The surface covered by this binder was an exposed beta strand, the short loop after it and an adjoining helix, with hydrophobic side chains in the middle and mostly basic ones around the rim. It belonged to a DUF6898 domain-containing protein from Hyphomicrobiales, and the sequence used may be just one domain of it.

Target sequence: MTDRGGGRNTVYFEFTVIGAQVRVAAIDAASGVEVSIVGAVGVPRHDLERVALRKLMKRLEKDP

Starting minibinder, 94 residues: SNYGDYEFEVDAYILPLSNGEYKVNLIVVLNGEEDSVGSATKIVKSLKEAEKIVNALLKHGISQKKLNKLYRKAGGDIKRFAELVLEYVISLAQ

Predicted complex (target, then binder):
Amino acid sequence: MTDRGGGRNTVYFEFTVIGAQVRVAAIDAASGVEVSIVGAVGVPRHDLERVALRKLMKRLEKDP
Amino acid sequence: SNYGDYEFEVDAYILPLSNGEYKVNLIVVLNGEEDSVGSATKIVKSLKEAEKIVNALLKHGISQKKLNKLYRKAGGDIKRFAELVLEYVISLAQ
Repeated sequence: MTDRGGGRNTVYFEFTVIGAQVRVAAIDAASGVEVSIVGAVGVPRHDLERVALRKLMKRLEKDP
Repeated sequence: SNYGDYEFEVDAYILPLSNGEYKVNLIVVLNGEEDSVGSATKIVKSLKEAEKIVNALLKHGISQKKLNKLYRKAGGDIKRFAELVLEYVISLAQ
């Protein structure tokens, strides 16, 4: 499930199907920083979200 | 990426199934500009069996050298790679 909390302290997820893969973007609302990952078909959604969120958090620590 | 030297992350967890069996999910991540994610699954009859697999991963870990070897064996296919990693972890649990 995507995090749909209000304000600029939330993270949004966008899912795009590309052939046999899914691209998942995680966006920090406050900064507008965005990262993306690509998952093979069959990877559970919550695992894709967790991986994308982790990548976003690492990016925010380096480039706030 | 490096010439044949990739950076990976591996994680696993247990899900109980409604029929009394247990599902072990293993997730692999290939780090890069756009990470690639794959998964593999093993269903076992008891929690003890599932815990042996997950605990083997936690206890032994998997070196990046071994992960790169398995990735090359998979031909760079992230789904096949996840399957090979799970098979390797199961072999450590035995």

All structures and outcomes here were computed predictions, and none was confirmed by experiment.

In the starting model, binder D35 and V37 paired backbone to backbone with the target strand at V38 and A40, and the V37 side chain nestled against target V43, L48 and V51. Binder Y13 hydrogen-bonded to H46 and D47 of the target helix, while binder I27 and V29 rested on that helix. Around the rim, salt bridges joined binder E9 to target R54 and K58, D11 to target R50, E34 to target R23, and D35 to target K55.

Trial 1 combined E9Y, Y13K and D35E, and was predicted to diminish binding sharply. The variant could not be placed reliably, so its contacts were unknown. It gave up the acid facing target R54 and put a lysine near target R50, either of which could have hurt. The starting design remained the running best.

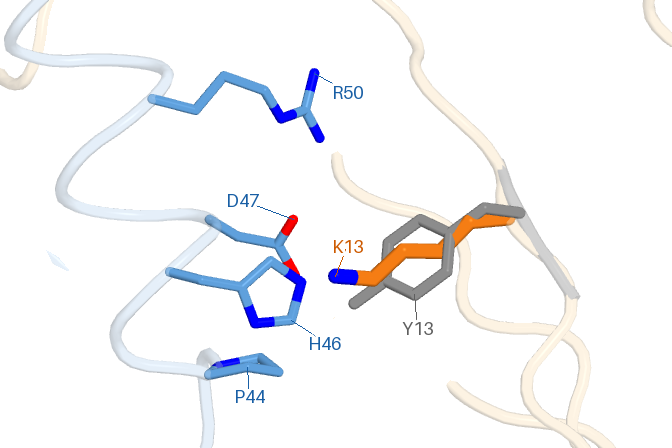
Y13K near target H46, D47 and R50, with the variant laid onto the earlier pose, the old side chain gray, the new one orange and target residues blue. Only one of the repeated predictions is pictured each time, with dashes for its possible hydrogen bonds; the discussion ignores those that don't recur across predictions.

Trial 2 made the single change D35A, and the modelled interface improved. Alanine at this loop position lost the salt bridge to target K55 but kept the backbone bond to target V38 and the packing against I37 and K55. Target K55 now hydrogen-bonded to binder N31 instead of the backbone of G32 and E33. A small nonpolar group may have suited the spot beside target I37 better than a carboxylate, which is costly to pull out of water. D35A was carried forward.

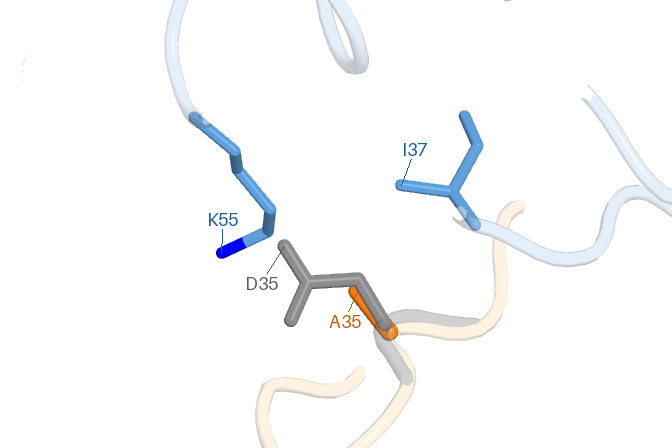
D35A beside target I37 and K55.

Trial 3 tried D11N alone, giving what was expected to be a much weaker binder. The aspartate, on the first strand, had formed a salt bridge with target R50, and with the neutral amide no dependable binding mode emerged. This suggested that the charge mattered in this particular design.

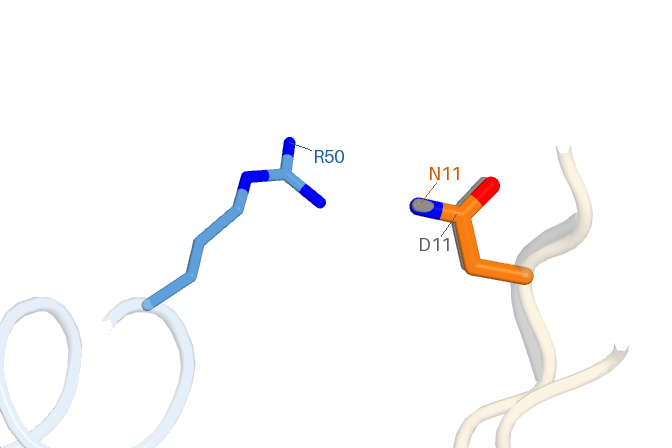
D11N with target R50.

In trial 4, S36W on the binder's third strand was predicted to diminish binding. Serine had only grazed target V38, whereas tryptophan lay against target Q21 and V38. However, binder N31 lost its hydrogen bond to target K55, and binder E34 came away from target I37 and V38. The large ring seemed to gain its contacts at the neighbouring loop's expense.

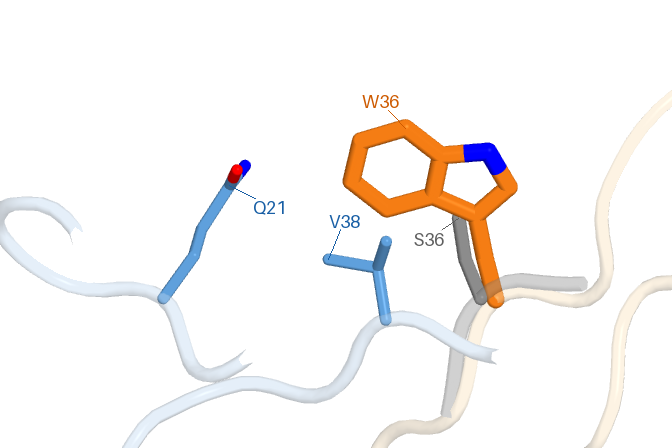
S36W next to target Q21 and V38.

Trial 5 brought E9S, V37T and G38E, and the modelled interface deteriorated badly. The binder adopted a different pose, with S9 against target I18 and neither T37 nor E38 in steady contact. The strand pairing and hydrophobic packing of binder V37 were gone, as was the bridge to target R54. Added polarity at the greasy centre was a plausible cause, though no change was isolated.

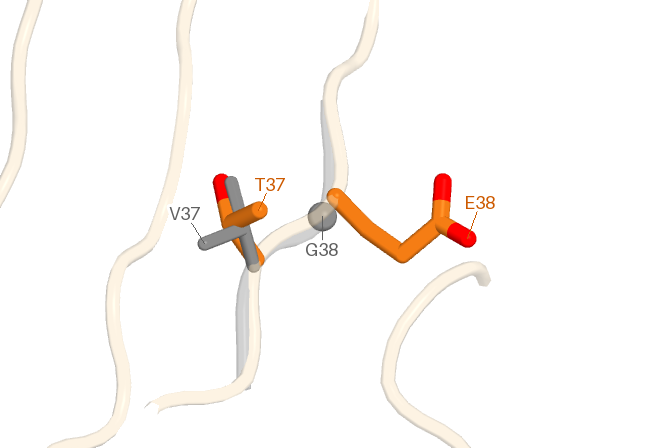
V37T and G38E, with the old binder laid onto the new pose.

With Y13V, E34I and A35L, trial 6 was expected to yield a far weaker binder. No trustworthy pose was found. Valine could not have reproduced the tyrosine's hydrogen bonds to target H46 and D47, nor isoleucine the bridge to target R23, but the share of each change was unknown.

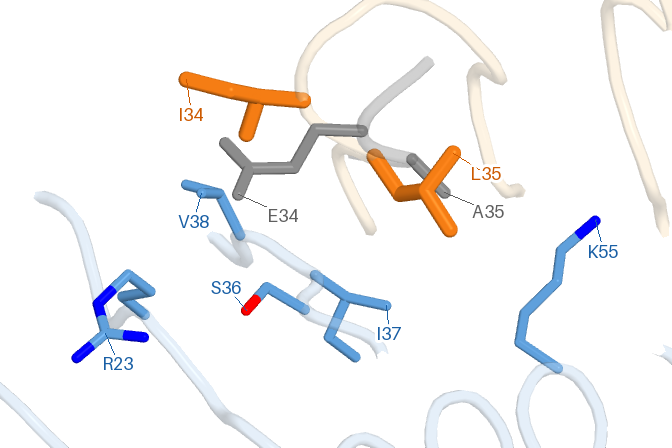
A35L and E34I among target R23, S36, I37, V38 and K55.

Trial 7 introduced E9L, I27L and A35K, which were predicted to diminish binding greatly. Binder L27 and K35 kept their predecessors' contacts, but L9 merely brushed target R54 where glutamate had formed a salt bridge, and binder N31 let go of target K55. Removing an acid and adding a base probably both worked against this positively charged stretch of helix.

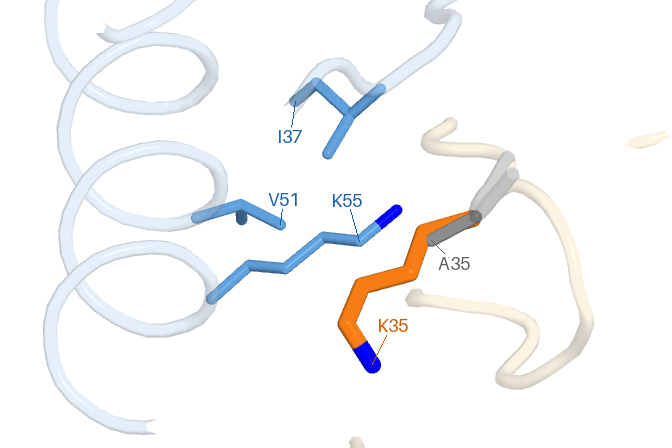
A35K with target I37, V51 and K55.

Under E9Y, I27E and G38D in trial 8, the modelled interface deteriorated severely, and the binder's placement became uncertain. Judging from the earlier pose, E27 would have faced the like charge of target D47, D38 would have sat by hydrophobic target V43, and Y9 could not have kept the salt bridge to target R54.

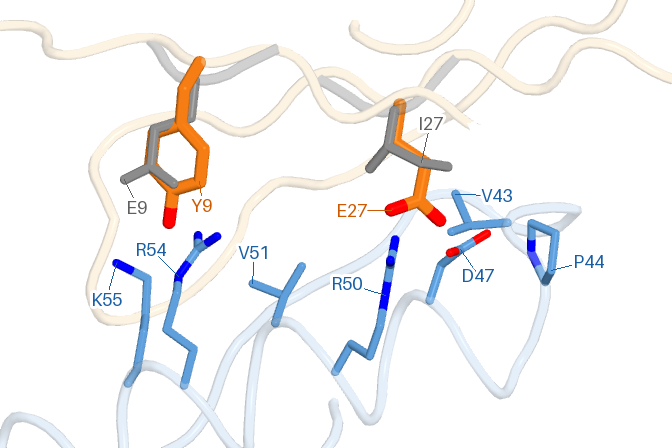
E9Y and I27E laid onto the earlier pose, near target D47, R50, V51 and R54.

Trial 9 combined N31E, S36H and L47K, and was predicted to boost binding. Histidine settled against target V38, which serine had hardly reached, without the loss of E34 packing seen with tryptophan. Binder E31 gave up the hydrogen bond to target K55 and lay at the fringe of target R54, while the backbone of binder G32 bonded to K55 again. Binder K47, in the first helix, made no steady target contact. The credit could not be divided, and all three changes entered the running best.

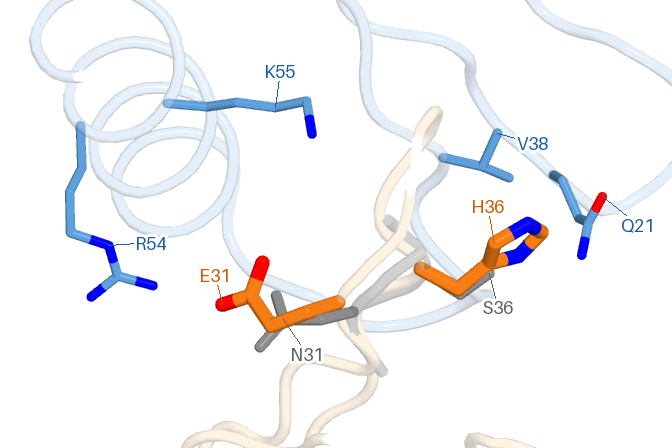
S36H and N31E with target Q21, V38, R54 and K55.

Trial 10, with N25L, E34I and G38S, was expected to give a much weaker binder. L25 gained packing against target P44, and S38 stayed as marginal as the glycine had been. I34 still leaned on target I37 and V38 but lost the polar links to target R23 and S36. Further off, binder Y13 lost its hydrogen bond to target H46 and binder S39 left target V43, so the cost may have been spread across the interface.

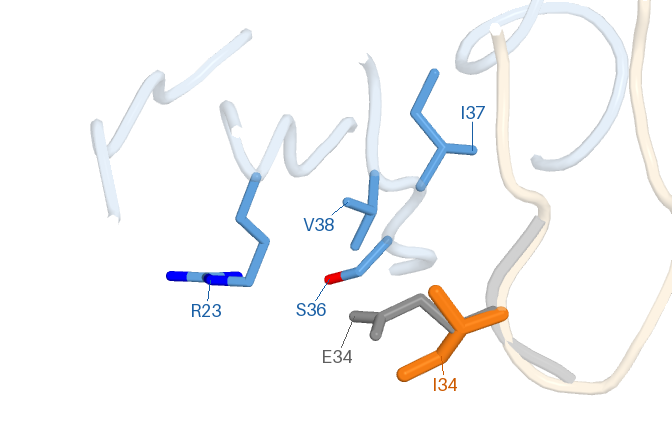
E34I beside target R23, S36, I37 and V38.

Trial 11 repeated N25L and E34I, this time with Y88E, and the modelled interface deteriorated steeply. Position 88, in the third helix, had no lasting target contact before or after. L25 again met target P44, I34 retained only target I37, and binder Y13 abandoned target H46 and D47 for a hydrogen bond to R50. Both variants containing N25L thus disturbed Y13, perhaps through crowding, although that change was never tested alone.

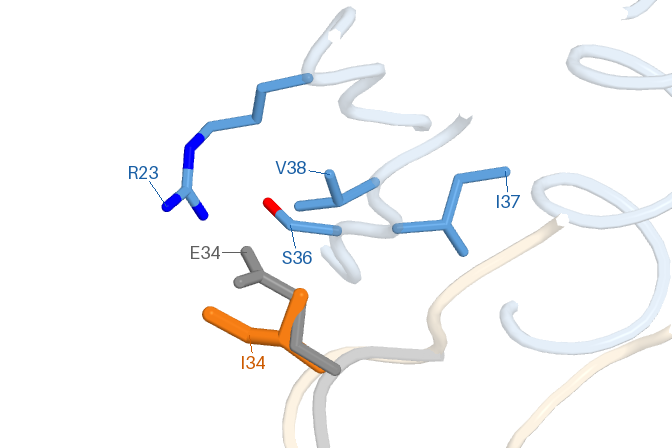
E34I in this variant, with target R23, S36, I37 and V38.

In trial 12, D11N, Y13K and E33D were predicted to diminish binding heavily. The model settled on no reliable complex. Binder E33 had bonded to target K55 through its backbone, which aspartate could also do in principle. Suspicion therefore fell more on the first strand, where the ring lying on target D47 was removed and the charge near target R50 became more positive.

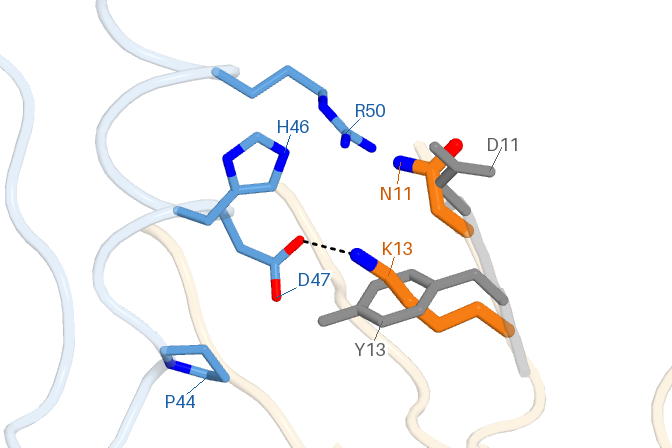
Y13K and D11N near target P44, H46, D47 and R50.

Trial 13 applied E9Q, Y13F and E33R, and the expected result was a far weaker binder, with no pose firm enough to read. The first two changes preserved shape but removed the charge that paired with target R54 and K58 and the hydroxyl available to target H46 and D47. Arginine also brought a positive charge near target K55. Any of these could have contributed.

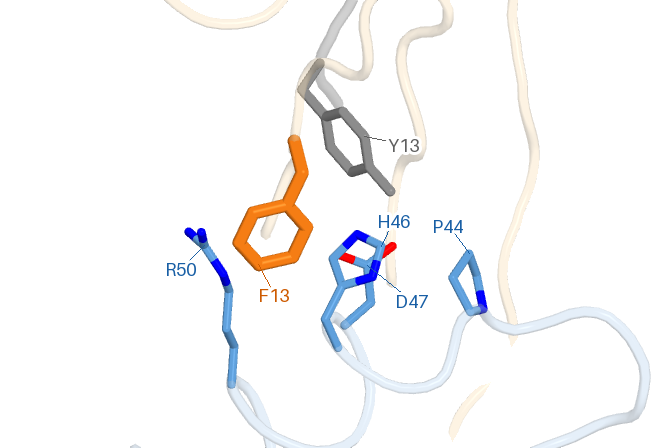
Y13F facing target P44, H46, D47 and R50.

After E9D, Y13I and S39F in trial 14, the modelled interface deteriorated greatly. The shorter D9 kept the bridges to target R54 and K58, but I13 only skimmed target D47 and R50, without the tyrosine's hydrogen bonds. F39 spread over target G42, V43 and P44, giving up serine's bond to the G42 backbone. Strand pairing also altered, as binder V37 released target A40 and binder A35 bonded to target S36. The new contacts apparently did not repay the losses.

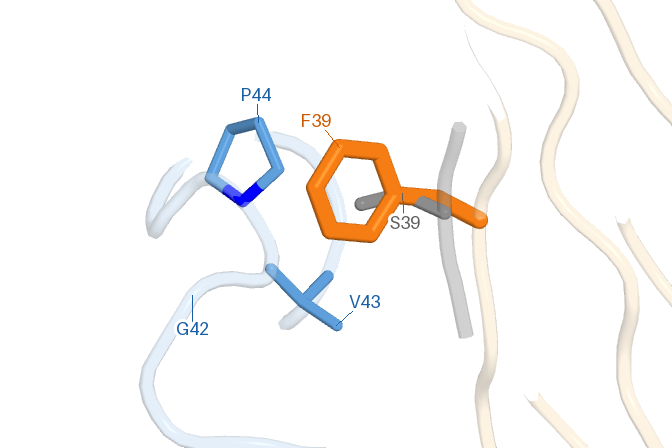
S39F against target G42, V43 and P44.

Trial 15 tested E34K, A35L and S39R, which were predicted to diminish binding drastically. No convincing docked arrangement remained. In the earlier pose, lysine would have faced target R23 with a like charge, while leucine and arginine would have needed extra room by target I37 and the G42 loop, so repulsion and crowding were both candidates.

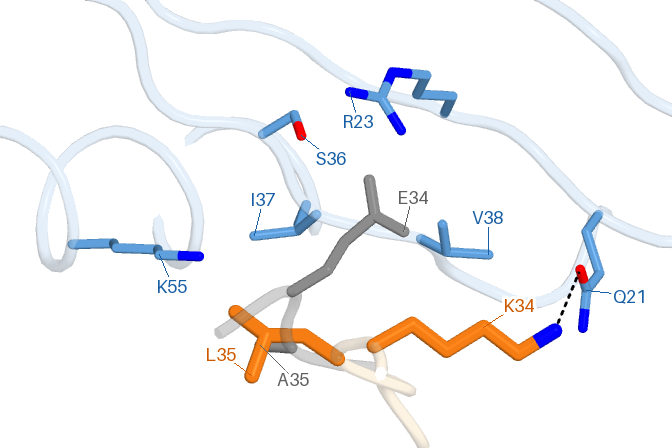
A35L and E34K with target R23, S36, I37, V38 and K55.

Trial 16 rewrote the first strand with E9W, D11W and Y13R, and was expected to produce a much weaker binder. Its position on the target was unresolved. The acids that had paired with target R50, R54 and K58 became bulky rings and the tyrosine became a base, which probably spoiled the match to the target helix.

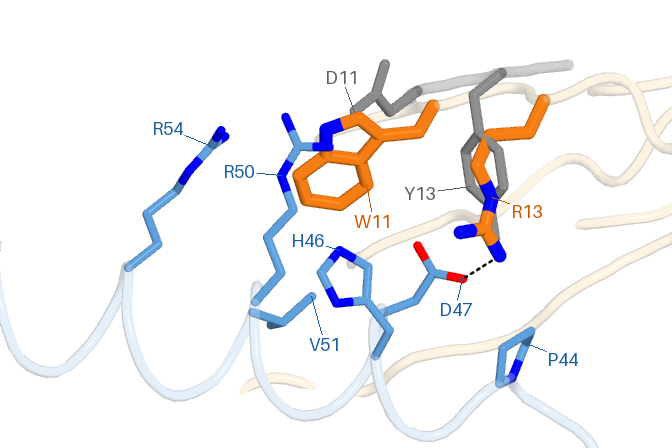
Y13R and D11W along target H46, D47, R50, V51 and R54.

Trial 17 made E31S, V37E and S39D, and the modelled interface deteriorated sharply. The binder moved to another pose in which none of the new residues held a steady contact. As in trial 5, a polar replacement for binder V37 accompanied the move, consistent with target V43, L48 and V51 needing a hydrophobic partner.

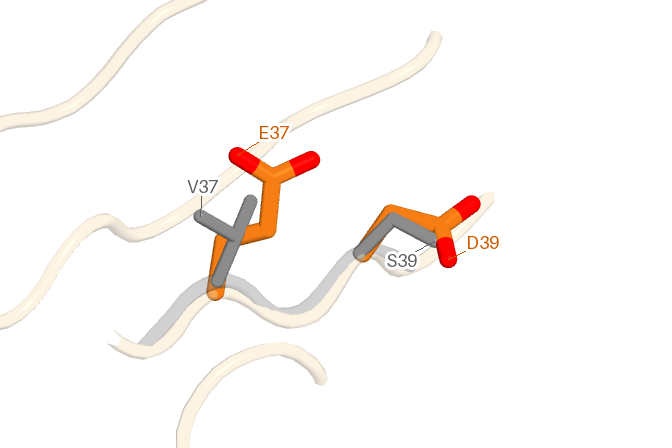
V37E and S39D, with the old binder superimposed on the new pose.

Trial 18 combined D11N, E34I and L58K, and was predicted to boost binding. N11 only grazed target R50, I34 kept its packing on target I37 but lost target R23, S36 and V38, and binder K58 in the first helix made no steady contact. The contacts did not explain the gain, particularly as D11N alone had fared so poorly in trial 3. Isoleucine's preference for extended backbone, or an effect of K58 on the binder's fold, might have helped. All three changes were carried forward, showing that the bridges to target R50 and R23 were dispensable in this background.

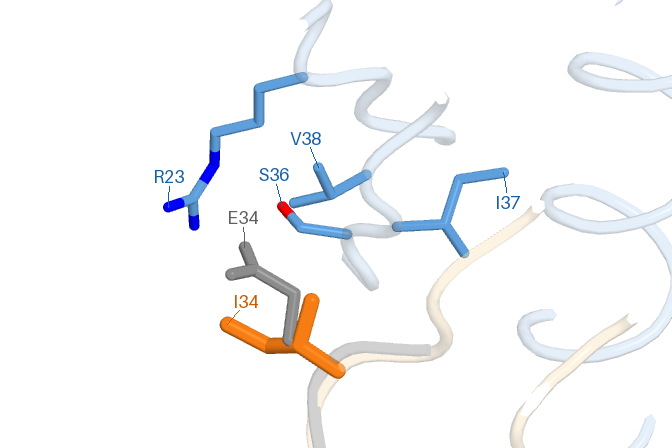
E34I shown with target R23, S36, I37 and V38.

Trial 19 introduced V29N, A35V and H36Y, and was expected to give a weaker binder. Each new residue kept the old partners, N29 on target V51, V35 on target I37 and V38, and Y36 on target V38. Yet binder G32 lost its backbone bond to target K55, and I34 slipped off target I37. Extra bulk may have displaced the loop, much as with S36W, and the changes were dropped.

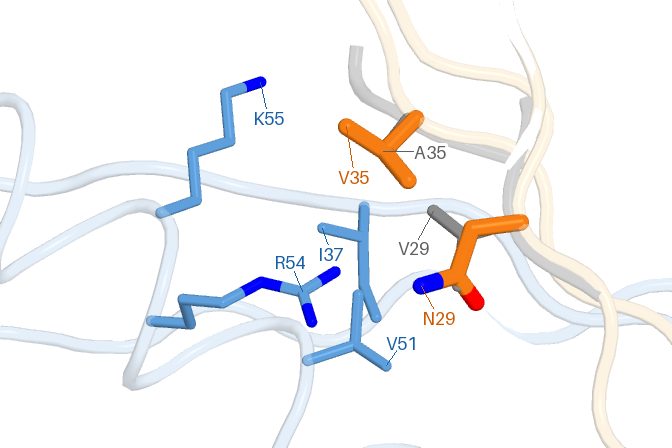
A35V and V29N near target I37, V51, R54 and K55.

The overall best was the design from trial 18, carrying D11N, N31E, E34I, D35A, S36H, L47K and L58K. It was expected to be a far stronger binder than the start.

Final sequence: SNYGDYEFEVNAYILPLSNGEYKVNLIVVLEGEIAHVGSATKIVKSKKEAEKIVNALKKHGISQKKLNKLYRKAGGDIKRFAELVLEYVISLAQ

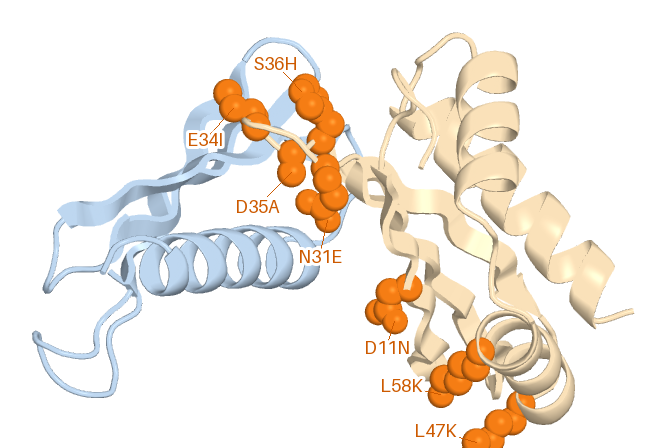
The whole final complex, with the target pale blue, the binder pale orange and side chains that differ from the start as orange spheres.

Taken together, the predictions favored a binder that paired its backbone at positions 35 and 37 with target V38 and A40, and set a hydrophobic V37 against target V43, L48 and V51. Around that centre they favored a small nonpolar residue at 35, a moderately sized histidine at 36 and a serine at 39 to reach the target's G42 backbone. Position 34 could be glutamate or, in a suitable background, isoleucine, both lying on target I37.

Along the target helix, the preferred binder had nonpolar I27 and V29, a loop backbone available to target K55, and acids at 9 and 31, both bridging to target R54 in the final model. It also kept Y13 for target H46 and D47. Every variant replacing E9, Y13 or V37 fared much worse, though always alongside other changes.

The predictions disfavored combinations that put polar residues into the hydrophobic centre, bases opposite the basic rim, or bulky groups at 35, 36 and 39. They did not reward every salt bridge, since the best design had shed those at 11, 34 and 35, and the opposite outcomes with D11N showed that a change had to be judged within the sequence that carried it.